Mutating a minibinder against an acylphosphatase

The target is an acylphosphatase from Lichenihabitantaceae.

Target sequence: MREAATIKFSGTLDPARFCEFLDHRARRLDLDTRLDGVGSEAVTVTVEGEPDLIDAFEMACSLGPANCLVREVERCAPALSRDAT

Starting minibinder: NAEFIVEFFREEFLKMLEKYADDPGLMLKGLKKVKKYIKKFKRKYAELEEVQEEAEELLEAVKEEERAAKRR

All structures and binding outcomes described here came from computation, and none was measured.

The first mutant put phenylalanine in place of Glu12 and glutamine in place of Lys15, both in the binder's first helix. It was predicted to be very damaging. Glu12 had formed salt bridges with the target's Arg25 and Arg28, and phenylalanine gave these up, though it packed against Met59, Ala60 and Leu63. Glutamine removed a positive charge from beside the same arginines, but apparently that could not compensate.

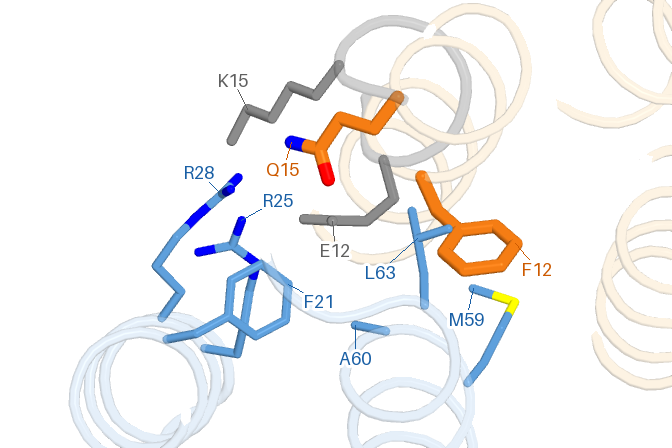
Phe12 and Gln15 near the target's Arg25, Arg28 and Met59, with old side chains in gray, new ones in orange and target residues in blue. The close-ups each come from a single predicted structure, whose polar contacts are dashed; the description keeps to bonds found in a majority of the models.

With arginine in place of Glu12 and valine in place of Lys15, the design was expected to be a much weaker binder than the start. Arg12 still lay against the target's Met59 and Ala60 but brought a like charge close to Arg25, while Val15 made no lasting contact. Both mutants had removed an acid from an arginine-rich patch, a plausible shared cause, although both also changed position 15.

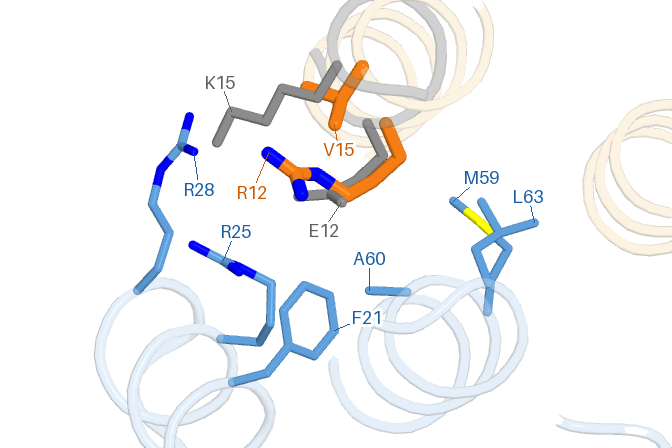
Arg12 and Val15 with the target's Arg25, Arg28, Met59 and Ala60.

Glutamine in place of Ile5, together with isoleucine in place of Tyr37 in the second helix, was expected to reduce affinity sharply. Gln5 kept contact with the target's Leu53 but not Asp52. Ile37 still touched Met59 but lacked tyrosine's hydrogen bond to Glu58. Nearby, the binder's Lys33 lost its hydrogen bonds to the target backbone, so the disturbance may have spread beyond the mutated sites.

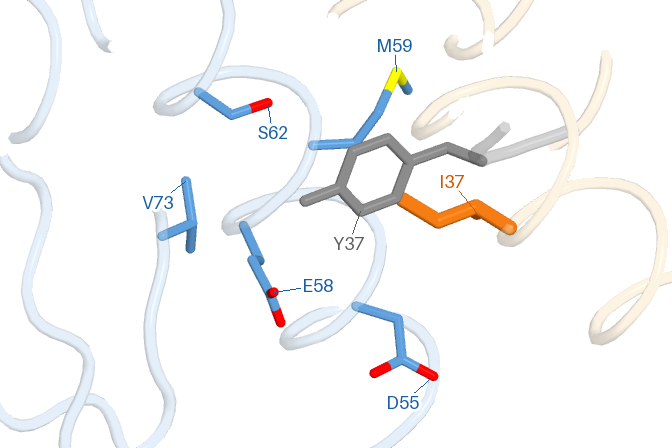
Isoleucine in place of Tyr37, near the target's Glu58 and Met59.

Next came valine in place of Ile5 and arginine in place of Lys33, a pair predicted to be advantageous. The smaller valine only grazed the target's Leu53 and Ala56. Lys33 had hydrogen bonded to the backbone of Ser62 and Val70, and arginine, with more donor groups, reached Arg71 as well. The binder's Phe41 also gained contact with Asp52. The added bonding may have helped, though neither mutation was tested alone. This became the best design so far.

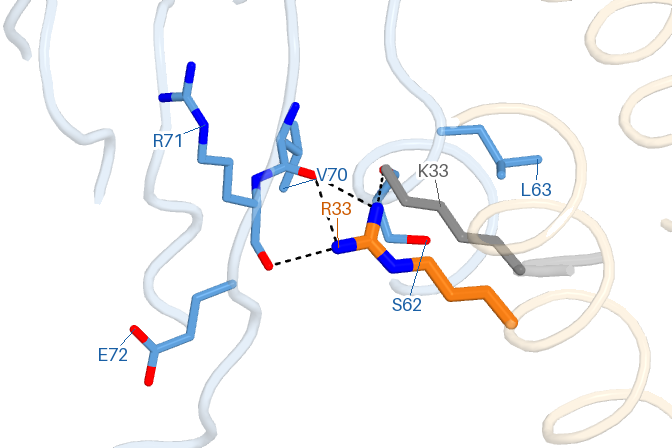
Arginine in place of Lys33, beside the target's Ser62, Val70 and Arg71.

On that background, serine in place of Asn1 and methionine in place of Lys29 were expected to enhance affinity. Neither residue at the binder's tip held a contact with the target. In the second helix, Lys29 had also made none, whereas methionine packed against the target's Leu69. That new hydrophobic contact is a possible source of the gain. Both mutations were carried forward.

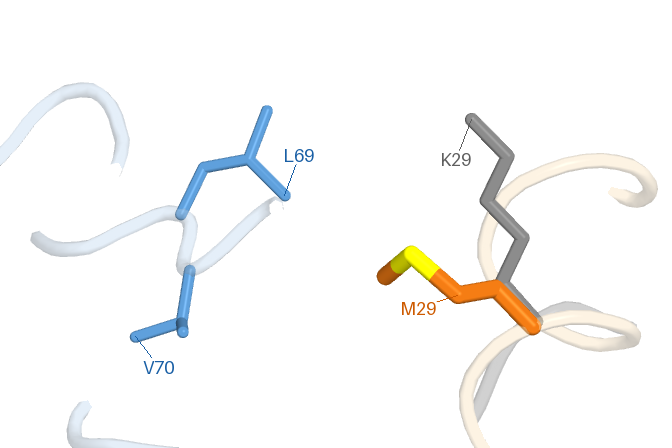
Methionine in place of Lys29, with the target's Leu69 and Val70.

A mutant with isoleucine in place of Tyr37 and glutamate in place of Phe41 was expected to hurt binding badly. Ile37 lay against the target's Met59, Ser62 and Leu63, with no bond to Glu58. Phe41 had rested on Asp52, but glutamate sat close to Asp55 and Glu58, where repulsion between acids seems likely. Isoleucine at 37 had now appeared in two poor mutants, so it may share the blame.

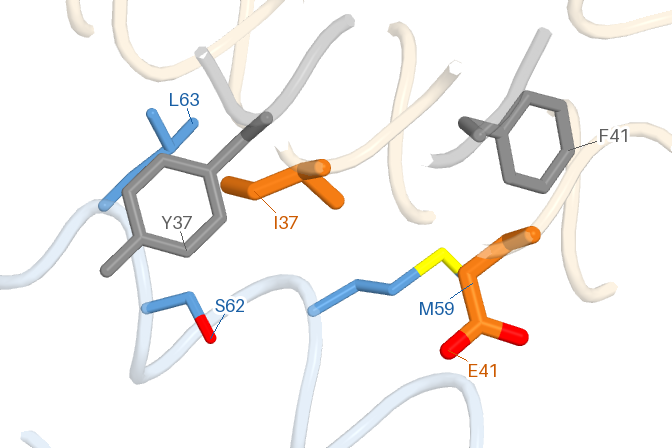
Ile37 and Glu41 near the target's Met59, Ser62 and Leu63, with the old binder laid onto the new pose.

Alanine in place of Lys19 and glutamate in place of Arg33 were predicted to be severely damaging. Lys19, in the first helix, had hydrogen bonded to the backbone of the target's Leu63, Gly64, Pro65 and Cys68, and alanine made no steady contact. Glu33 lost all of arginine's backbone bonds. Exposed backbone carbonyls need hydrogen bond donors, and neither new side chain offers one, which probably explains the size of the loss.

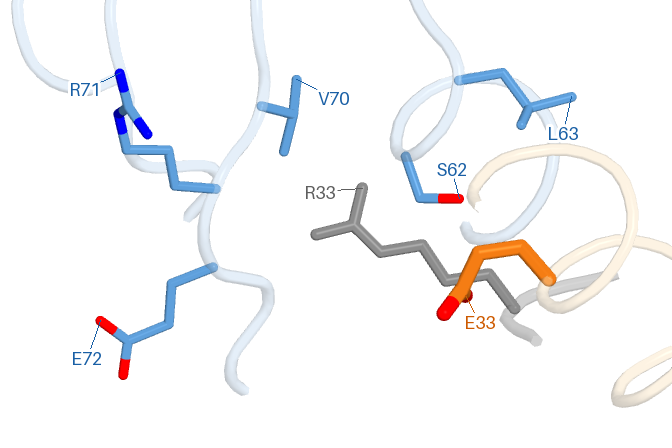
Glutamate in place of Arg33, near the target's Ser62, Val70 and Arg71.

The design with isoleucine in place of Leu26 and leucine in place of Lys40, both in the second helix, was expected to be a weaker binder. Leu26 had packed against the target's Leu69, which isoleucine only brushed. Leu40 gave up lysine's salt bridge to Asp55, though it also removed a positive charge from near Arg75. Either the looser packing or the missing charge pair could account for the result.

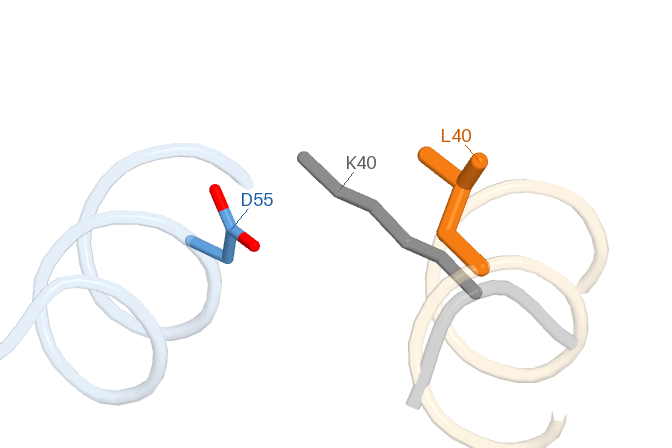
Leucine in place of Lys40, with the target's Asp55.

Lysine in place of Arg33, combined with proline in place of Tyr37, was predicted to be tolerated, with no clear gain or loss. Lysine bonded to the backbone of the target's Ser62 and Val70 but not Arg71. Proline kept contact with Met59 and lost Glu58. Since proline tends to disrupt helices, this was surprising, and the contacts do not explain why it fared better than the isoleucine mutants. The best design so far stayed unchanged.

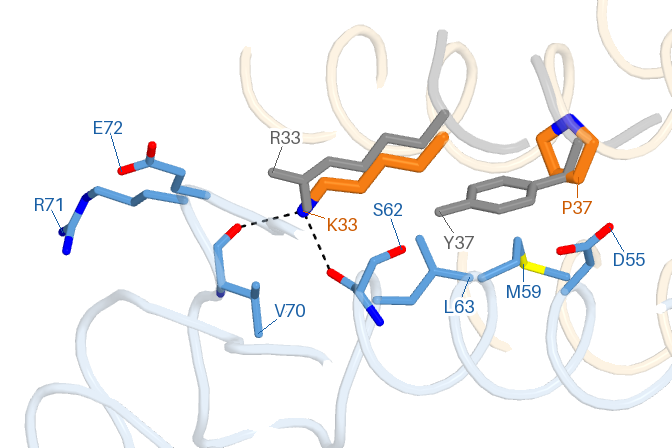
Lys33 and Pro37 with the target's Met59, Ser62, Val70 and Arg71.

Leucine in place of Phe8 and arginine in place of Lys15 were expected to leave affinity about the same. In the first helix, Phe8 had spanned the target's Arg25, Arg28, Leu29, Ala56 and Ala60, while leucine reached just Leu29 and Ala56. Arg15 remained near the like charge of Arg25, but it packed on Phe21 and hydrogen bonded to the backbone of Gly64. Those gains may have offset the smaller side chain at 8. Neither mutation was kept.

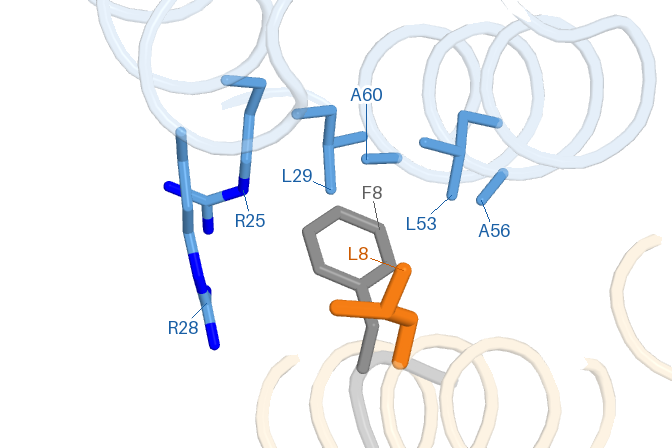
Leucine in place of Phe8, among the target's Arg25, Arg28, Leu29, Ala56 and Ala60.

Another mutant carried glycine in place of Phe8 and arginine in place of Tyr45, and it was predicted to be highly damaging. The complex could not be placed with confidence, so its new contacts are unknown. Glycine removes the hydrophobic bulk that leucine had partly preserved, and it also tends to destabilize helices. Tyr45, in a binder loop, had hydrogen bonded to the target's Asp52, so its replacement may have contributed.

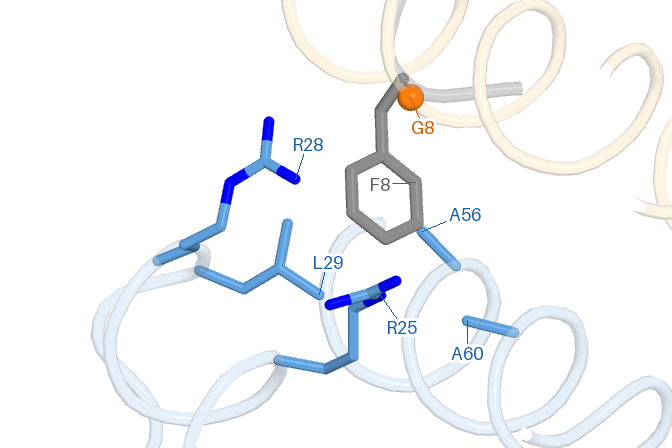
Glycine in place of Phe8, with the target's Arg25, Leu29, Ala56 and Ala60.

Arginine in place of Tyr37 and leucine in place of Phe41 were predicted to be tolerated. Arg37 exchanged tyrosine's hydrogen bond for salt bridges with the target's Asp55 and Glu58 and still touched Met59, though it came close to Arg75. Leu41 lost the contact with Asp52. A positive charge suits these acids, but the gains and losses may have cancelled, and the mutant was not adopted.

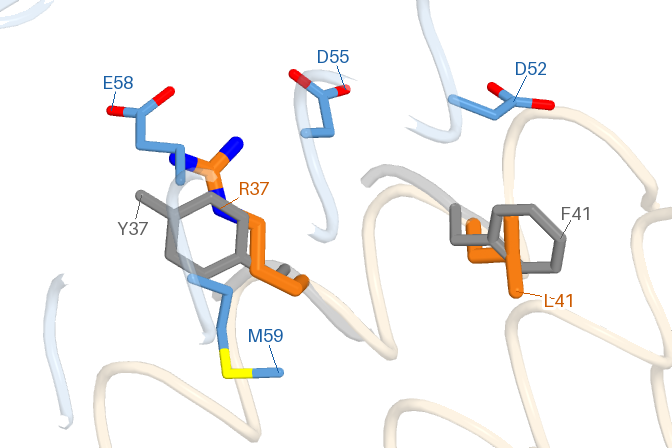
Arg37 and Leu41 near the target's Asp52, Asp55, Glu58 and Met59.

Putting valine in place of Lys19 and tryptophan in place of Arg33 was expected to reduce affinity. Val19 touched the target's Ala66 but had none of lysine's backbone bonds. Trp33 spread over Ser62, Leu63 and the stretch from Val70 to Val73, retaining a hydrogen bond only to Val70. The loss was milder than with alanine and glutamate here, suggesting that broad packing can partly stand in for the donors.

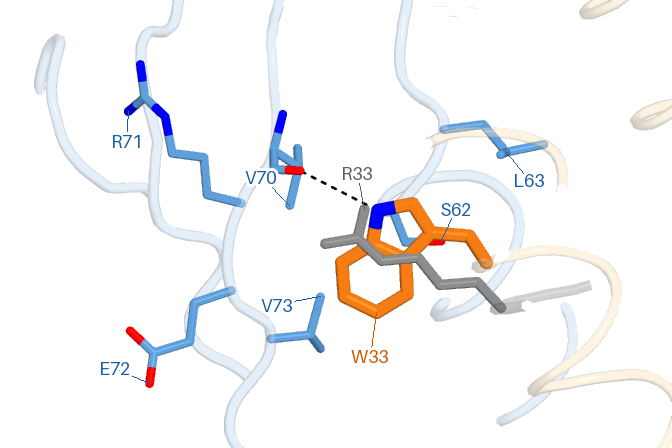
Tryptophan in place of Arg33, with the target's Ser62, Leu63 and Val70 to Val73.

Leucine in place of Phe9, along with lysine in place of Arg33, was expected to hurt binding. In the first helix, Phe9 had covered the target's Ala56 and Met59, but leucine reached only Met59. Lys33 again lacked the bond to Arg71. Because that lysine had been tolerated alongside Pro37, suspicion falls on the smaller residue at 9, though the comparison does not isolate it.

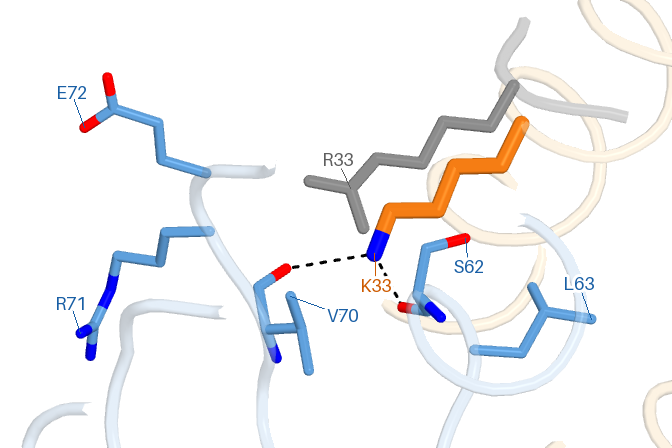
Lysine in place of Arg33, beside the target's Ser62, Val70 and Arg71.

With lysine in place of Phe13 and histidine in place of Tyr45, the design was expected to be a stronger binder. Position 13, in the first helix, had no steady target contact before or after. Histidine preserved tyrosine's packing and hydrogen bond with the target's Asp52, while the binder's Lys44 gained a salt bridge to Asp55 and packed less on Asp52. These small shifts do not clearly explain the gain. This became the best design so far.

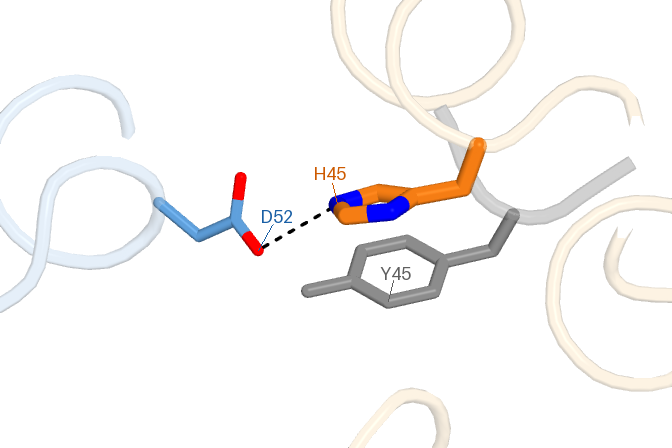
Histidine in place of Tyr45, next to the target's Asp52.

Aspartate in place of Tyr20 and phenylalanine in place of Tyr37 were predicted to be tolerated, without improving on that design. Tyr20 had only skimmed the target's Leu63, Cys68 and Leu69, and aspartate made no lasting contact. The neighbouring Lys19 lost some of its bonds. Phe37 packed against Asp55, Glu58 and Met59 with no hydroxyl, again suggesting that tyrosine's hydrogen bond was dispensable. Neither mutation was retained.

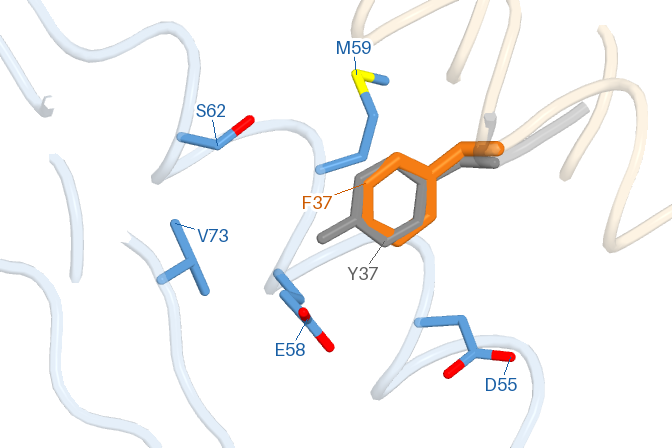
Phenylalanine in place of Tyr37, with the target's Asp55, Glu58 and Met59.

The best design overall was the one that introduced Lys13 and His45, and it also carried Ser1, Val5, Met29 and Arg33. It had a confidently modelled interface and was expected to be a much stronger binder than the start.

Final minibinder: SAEFVVEFFREEKLKMLEKYADDPGLMLMGLKRVKKYIKKFKRKHAELEEVQEEAEELLEAVKEEERAAKRR

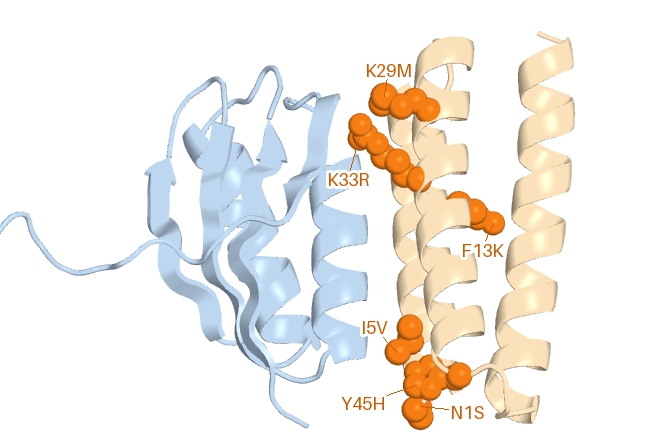
The whole final complex, with the target in pale blue, the binder in pale orange and side chains that differ from the start as orange spheres.

The predictions favor a binder that covers the target's Leu29, Leu53, Ala56, Met59, Ala60 and Leu63 with hydrophobic side chains, here Phe4, Phe8, Phe9, Met16 and Val34. They also favor long hydrogen bond donors, Lys19 and Arg33, facing the target backbone between Ser62 and Arg71. Charges are best matched locally, with Glu11 and Glu12 facing the target's Arg25 and Arg28, and Lys40, Lys44 and the hydrogen-bonding His45 facing Asp52 and Asp55. Binder position 37 accepted aromatic, basic and even proline side chains that kept contact with Met59.

Since the mutations came in pairs, individual warnings remain inferences. The predictions argue against removing the acid at binder position 12, stripping the donors from 19 and 33, or placing an acid at 41. They also disfavor glycine at 8, a smaller side chain at 9 and isoleucine at 37.